Client: Which surface of the target does this binder cover?

Consultant: It covers a patch of a bacterial GTP cyclohydrolase 1 type 2 homolog where helices from near both ends of the chain meet, with aromatic side chains bordered by acidic ones. All structures and effects here are computed, with outcomes judged by scoring the interface rather than by experiment.

Client: The target sequence is: MATKIRHISTFLNQWAPPGTKMDYDNVGLLVGDPDAEVTNVLTCLDITDAIVAEAIQNDCELIVAHHPLIFSKIGKINPTDEQGRIIYKLIKNDIGLLVAHTNLDAALDGVSFVLANMLGLDDLSFLTKNYSISKKISLVSSVENSDSMVQLLNYYSAEDVHHYSVESRESDLRCFEAIIDKHHLPALRKGLKKEGLLKEGALQITDLVSTSNNFGMGVIGQYPEDGLGKNEFLHLVSQALDVKAIRFSGDVNRIKTVAVCGGAGVFLKEKAIKSGADAFVTADIKYHDYFTEQENFLLVDVGHYESEFPVAEALRKELSEAFDNLSVTVTNVVTNPMQTYVSDSKPKSIQQS

The starting minibinder, 88 residues long, is: MSSARRARRRENNRRIRFLIRRLAYLRQRLHERGLGNPALREEIARRVEKIEREFREYGEDVTPDNLREYIRVLERLKREMAEAERES

Co-folded model of the target and the binder:
């Protein structure tokens, strides 16, 4: 059975539904034909000219990236700038670009769960839970439409699909109820109208205001027993993420409870403190964020690339296991634009003067 | 609990979440374009939903029986999908 880009996208949407993305974000198939057949997939954090060159060399039909190439409306596509050049090359080589970004940050087994697992944390849960993106829907139709209605609801990934007889003298009416991701509602409404299953004004939609256990921001977990000492913890982080220089603030005797957020997650600092974390690991921490009144708390910056790049292997693993006929490879290209320079405490040429 | 046992539990829980996602994906593929036996697809979909709900309501830990049950459902869905494609 040939695998198409849209099949891979549909699978990723089960893991990281697009409706969980931040409002500013751009995810999904950004470039390419959803019906294109795929045999070779390249996973990466960032998309660059070098990544596209690697994909071409490896005969990849699809790149799956965490960071989107396209954030805003595009007025031109030509090779005179980097973004246009990358898009131009992707199209000319029939290579798709599929992005899972802030929706993957929000997912179970997503970016922050991968980071927490890399640090050896147990008993993982979301640091903060998102409000449910699901809506409850209800509509009435004839029993003759039952198969069509259930098929359409399942096509748009509705859950808890059920139906029952409506109390009526006409006994051939049924109420159909389901829970559906708000992202799918516009398409479902169009599908219902096209199939003649939706009378004007007949669809009831109810907001769900509870939080979800399935989506959130950041992860909190535990070390076993009495946890780790500060230097032992920092060493573990350095080795796990291959980071030679770690910036941090605060002090702590033992680290047992740790919160993490891949990428720029410092906005979760207070939530981490209130949740009882002894340390919070994230990236892009600004000078004033290091001032923390909480005693016995460590705020740790491990670098944006370093905290997120491990998700490329998670993507490789999930896609390889889901699609037997795919060859999925993590990029060999290092796209991290940041470097660290550490100088001597004094010039070597000035020792005897 | 030992470090090896904790690591095995984490991997098992990840695997069951992966299987749930895979089953949801396959269910969506079977309903797409009306492929396969509709009655069997709906029965399997209801069973998958029940398993997903039980996993969510009763904890994140997976028993060997639950894991085996998810694998059996996955194998049936894969056979149904292969059968539907040969008939089309």
């Amino acid at each position: 059975m040939a695998t198409k880009i849209r099949h891979i996208s549909t699978f990723l949407n089960q893991w990281a539904p697009p409706g969980t993305k931040m409002d500013y974000d751009n995810v999904g198939l950004l470039v390419g034909d959803p019906d294109a057949e795929v045999t070779n997939v390249l996973t990466c954090l960032d998309i660059t000219d070098a990544i596209v060159a690697e994909a071409i060399q490896n005969d990849c039909e699809l790149i799956v990236a965490h960071h989107p190439l396209i954030f805003s409306k595009i007025g031109k596509i030509n090779p005179t700038d980097e973004q246009g050049r990358i898009i131009y090359k992707l199209i000319k080589n029939d290579i798709g670009l599929l992005v899972a970004h802030t929706n993957l940050d929000a997912a179970l087994d997503g970016v922050s769960f991968v980071l927490a697992n890399m640090l050896g944390l147990d008993d993982l849960s979301f640091l903060t839970k998102n409000y449910s993106i699901s809506k409850k829907i209800s509509l009435v139709s004839s029993v003759e439409n039952s198969d069509s209605m259930v098929q359409l609801l399942n096509y748009y990934s509705a859950e808890d699909v059920h139906h029952y007889s409506v109390e009526s003298r006409e006994s051939d009416l049924r109420c159909f109820e389901a829970i559906i991701d708000k992202h799918h509602l516009p398409a479902l409404r169009k599908g219902l109208k096209k199939e003649g299953l939706l009378k004007e004004g007949a669809l009831q939609i109810t907001d769900l205001v509870s939080t979800s256990n399935n989506f959130g921001m950041g992860v909190i977990g535990q070390y076993p027993e009495d946890g780790l000492g500060k230097n032992e913890f920092l060493h573990l982080v350095s080795q796990a993420l291959d980071v030679k220089a770690i910036r941090f603030s605060g002090d702590v005797n033992r680290i047992k409870t740790v919160a993490v957020c891949g990428g720029a997650g410092v906005f979760l600092k207070e939530k981490a403190i209130k949740s009882g974390a002894d340390a919070f690991v994230t990236a892009d921490i600004k000078y004033h964020d290091y001032f923390t009144e909480q005693e016995n708390f460590l705020l740790v910056d491990v670098g944006h690339y370093e905290s997120e790049f491990p998700v490329a292997e998670a993507l490789r693993k999930e896609l390889s296991e889901a699609f037997d006929n795919l060859s999925v490879t993590v990029t060999n290209v290092v796209t991290n634009p940041m470097q660290t320079y550490v100088s001597d405490s004094k010039p070597k040429s000035i020792q005897q003067s | 609990m030992s470090s090896a046992r904790r690591a095995r539990r984490r991997e098992n829980n990840r695997r069951i979440r992966f299987l749930i996602r895979r089953l949801a994906y396959l269910r969506q593929r079977l309903h797409e374009r009306g492929l396969g036996n509709p009655a069997l697809r709906e029965e399997i979909a209801r069973r998958v939903e029940k398993i997903e709900r039980e996993f969510r309501e009763y904890g994140e830990d997976v028993t060997p029986d639950n894991l085996r049950e998810y694998i059996r459902v996955l194998e049936r869905l894969k056979r149904e999908m292969a059968e539907a494609e040969r008939e089309s």

What does R22Y, in the binder's first helix, do?

Consultant: It ranks far worse than the start, which remains the running best. R22 lies against target F11 and A322 and hydrogen-bonds to the A322 backbone. With tyrosine, no reliable binding arrangement emerges. A rigid ring may fit poorly where a flexible, positive side chain sat.

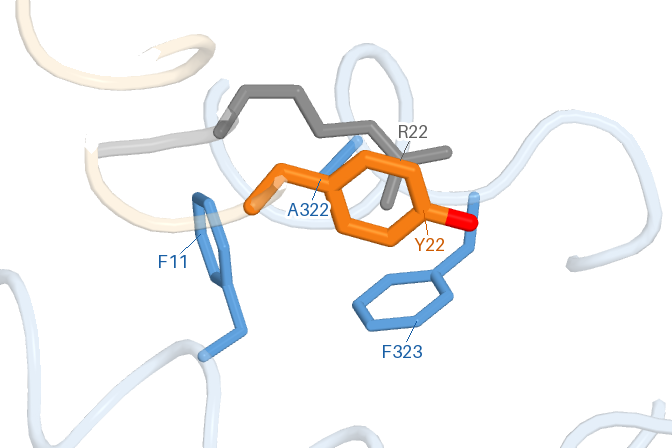
R22Y beside target F11, A322 and F323, with the old side chain gray, the new one orange and target residues blue. Here and below, any dashes link polar atoms that lie close in one sampled model; some don't hold up in repeat predictions, and the text doesn't count them.

Client: And F18D, one turn earlier?

Consultant: This variant is predicted to bind far more weakly than the start. F18 nestles among target F11, E318, E321 and A322, whereas the aspartate variant cannot be placed with confidence. It probably suffers both from losing aromatic packing and from bringing negative charge near glutamates.

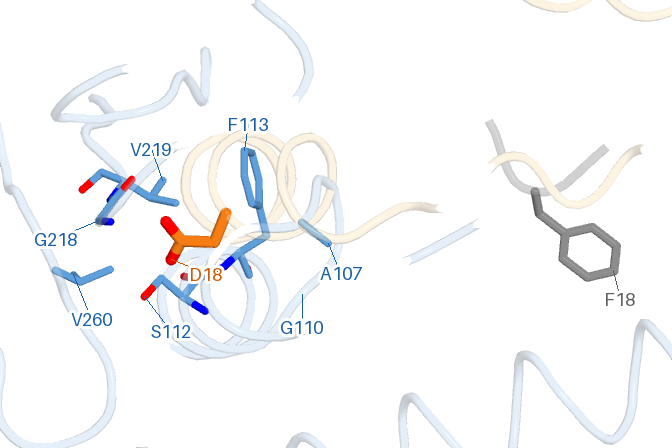
F18D, shown with target residues including A107, G110, S112 and F113.

Client: How does R22K fare?

Consultant: It is far superior by the score and becomes the running best. Lysine keeps arginine's contacts with target F11 and A322, including the backbone hydrogen bond. Elsewhere, binder F18 and H31 lose packing against target E318 and N154 respectively, and binder E11 approaches the like-charged target E321. These changes do not explain the gain, though the smaller charged tip may fit better.

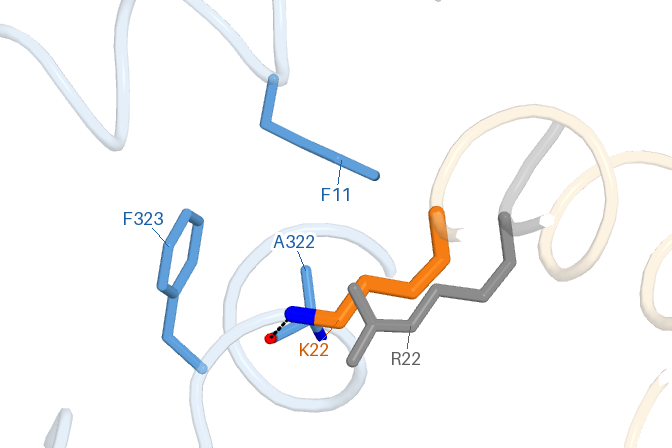
R22K with target F11, A322 and F323.

Client: With K22 carried forward, what about R14L in the same helix?

Consultant: It ranks far worse than the running best. R14 forms salt bridges with target E318 and E321, despite lying against the positive K317. Leucine leaves the binder's placement uncertain, suggesting that a hydrocarbon side chain cannot stand in for that charge pairing.

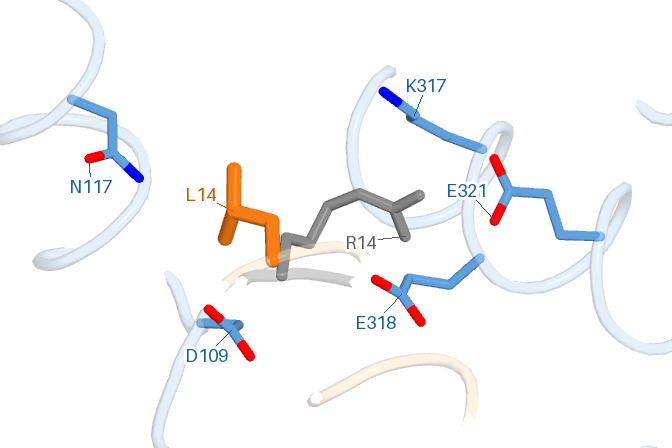
R14L near target D109, N117, K317, E318 and E321.

Client: What happens with A24G, further along that helix?

Consultant: Predicted binding is weaker, so alanine stays. Its methyl group rests on target Q14, which glycine hardly reaches. Binder E11 no longer sits near target E321, but the lost packing and glycine's poorer helix formation plausibly outweigh that relief.

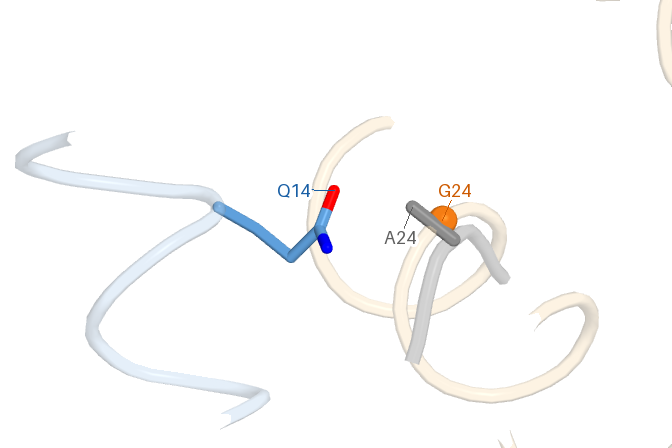
A24G beside target Q14.

Client: And R17H, midway along the helix?

Consultant: It ranks about level, and the running best keeps R17. Both side chains lie against target L108 and D109, with histidine exchanging the salt bridge to D109 for a hydrogen bond. Packing plus a polar link appears sufficient here.

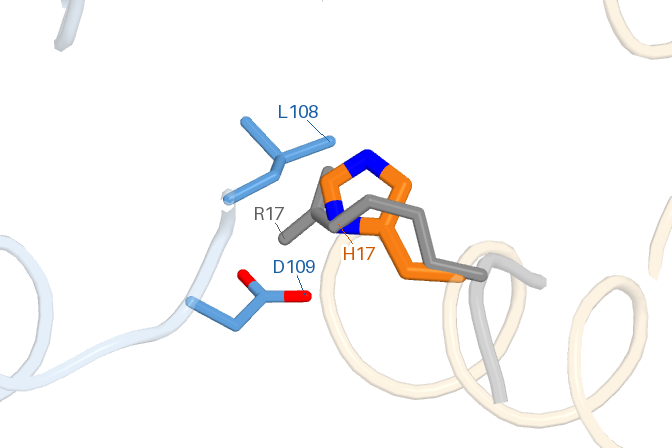
R17H with target L108 and D109.

Client: What does R29P do near the helix's end?

Consultant: By the score, it is far inferior. R29 rests against target H7, while proline meets target Y155 instead. Binder F18 and R21 gain contacts with target E318, but R21 loses its hydrogen bond to the target's L108 backbone. Proline lacks a backbone amide hydrogen, so it may distort the helix as well as removing arginine's contact.

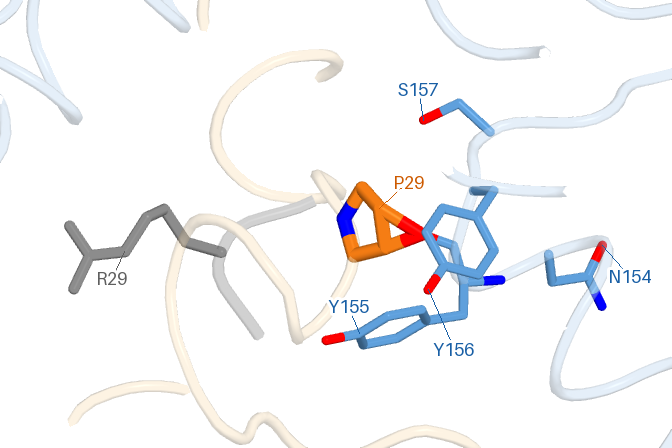
R29P with target N154, Y155, Y156 and S157.

Client: How about R15L, also in the first helix?

Consultant: This replacement is expected to bind far more weakly. R15 makes a salt bridge with target E321, and the leucine variant has no dependable modelled position on the target. Charge pairing with this acidic helix seems important.

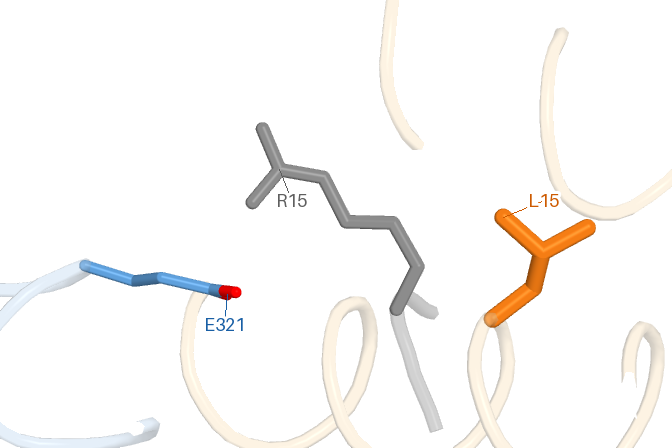
R15L beside target E321.

Client: Returning to binder position 18, what about F18R?

Consultant: It ranks far worse. In the running best, F18 touches target F11, E321 and A322; arginine yields no trustworthy complex. Since both charges fare badly here, the site probably needs hydrophobic ring packing despite its acidic surroundings.

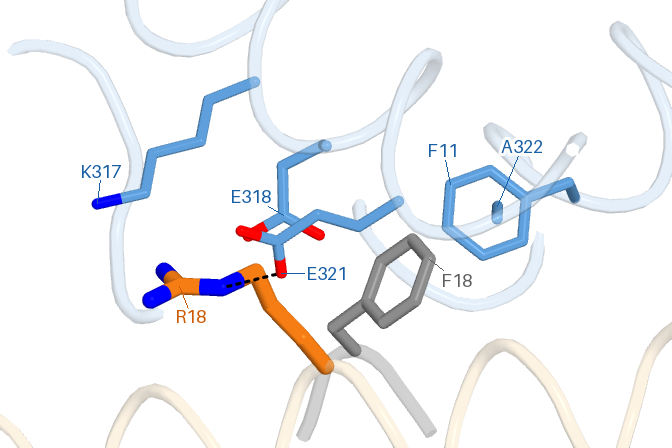
F18R among target F11, K317, E318, E321 and A322.

Client: What comes of Q28A, late in the first helix?

Consultant: It is predicted to bind more tightly and joins K22 in the running best. Q28 touches target T10 and hydrogen-bonds to Q14 and, through a backbone contact, Y155. Alanine instead sits against Y155 as the binder shifts. Binder R27 gains packing and a hydrogen bond with target N154, and R21 gains a salt bridge to target E318. Binder E11 and R14 lose their bridges to target K317 and E321 respectively. The smaller side chain may permit a better overall seating.

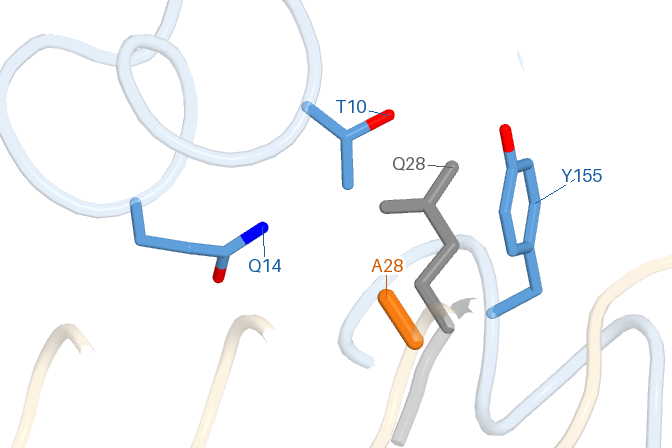
Q28A with target T10, Q14 and Y155.

Client: On that background, what about R33E in the following loop?

Consultant: The variant is far inferior by the score. R33 only grazes target Q151, whereas glutamate forms a salt bridge with target R6 and a hydrogen bond with target H7. However, the binder moves, and its R27 and A28 lose their contacts with target N154 and Y155. The new bonds may come at the cost of a better placement.

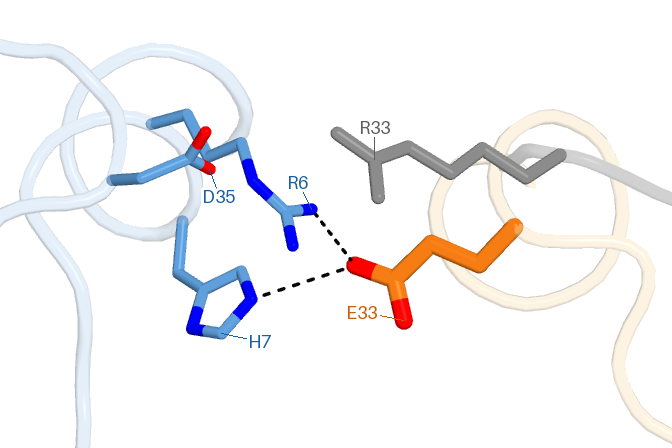
R33E with target R6, H7 and D35.

Client: And V48I, in the second helix?

Consultant: It ranks far worse. Neither valine nor isoleucine touches the target consistently, yet the binder shifts. Its R27 and A28 leave target N154 and Y155, and its E75 approaches the like-charged target D324, although binder R6 and R14 gain contacts. The extra bulk might disturb packing between the binder's helices, but no direct contact explains the result.

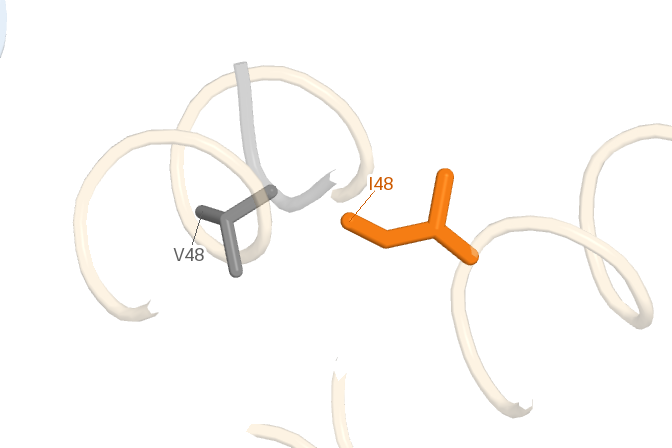
V48I, with no target residue close enough to be drawn.

Client: How does R29L compare with the running best?

Consultant: Weaker binding is predicted. Leucine touches target H7 just as arginine does, but the binder settles differently. Its R6 gains packing with target P224 and its R41 a salt bridge with target E195, while R27 and A28 again lose target N154 and Y155. Together with proline, this suggests that arginine's length or charge helps position this end of the helix.

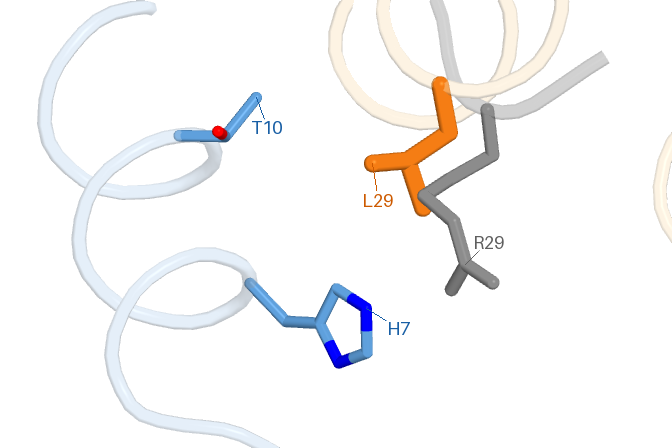
R29L beside target H7 and T10.

Client: What about R21Y, in the first helix?

Consultant: It is far inferior by the score, so R21 stays. That arginine lies against target Q14, W15 and D109, hydrogen-bonds to the L108 backbone, and forms salt bridges with D109 and E318. The tyrosine variant finds no convincing placement, probably because a neutral ring cannot reproduce this network.

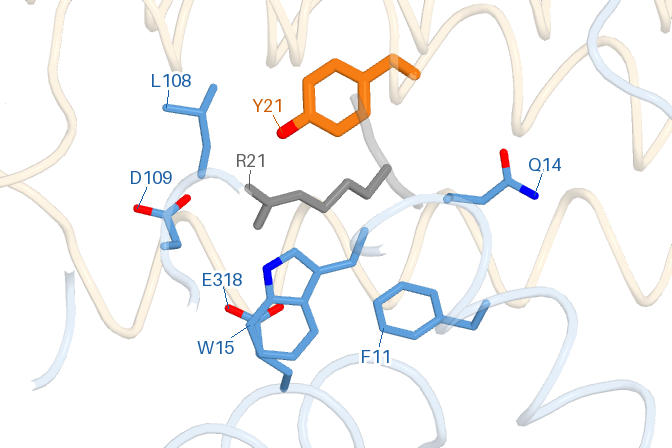
R21Y among target F11, Q14, W15, L108, D109 and E318.

Client: Which design ranks best overall?

Consultant: R22K+Q28A, which ranks far better than the start and has a confidently predicted interface. Its sequence is: MSSARRARRRENNRRIRFLIRKLAYLRARLHERGLGNPALREEIARRVEKIEREFREYGEDVTPDNLREYIRVLERLKREMAEAERES

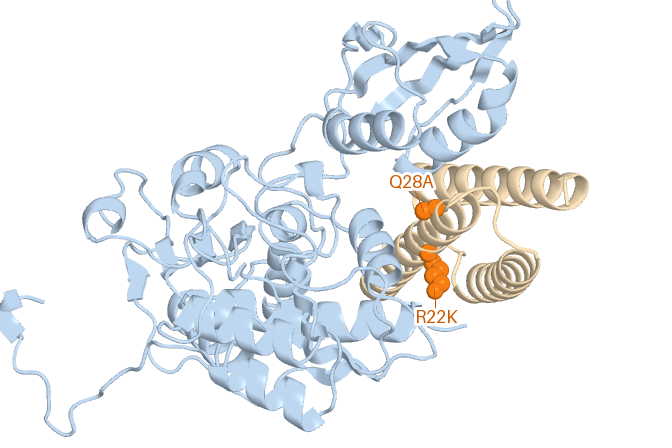
The whole R22K+Q28A complex, with the target pale blue, the binder pale orange and the replaced side chains as orange spheres.

Client: So what does this target want from a binder?

Consultant: The predictions favor a helix with an aromatic center and positive flanks. Binder F18 and the unvaried Y25 cover the area around target F11. Arginines at binder positions 14, 15 and 21 suit the acidic border of target D109, E318 and E321, although R14 retains no salt bridge in the best design. Binder position 17 accepts arginine or histidine, 22 favors lysine, 24 and 28 favor alanine, and 29 favors arginine.

They disfavor charge at binder position 18, leucine at 14, 15 or 29, tyrosine at 21 or 22, glycine at 24 and proline at 29. They also weigh against replacements such as R33E and V48I, which come with a shift of binder R27 and A28 away from target N154 and Y155, even when new contacts appear.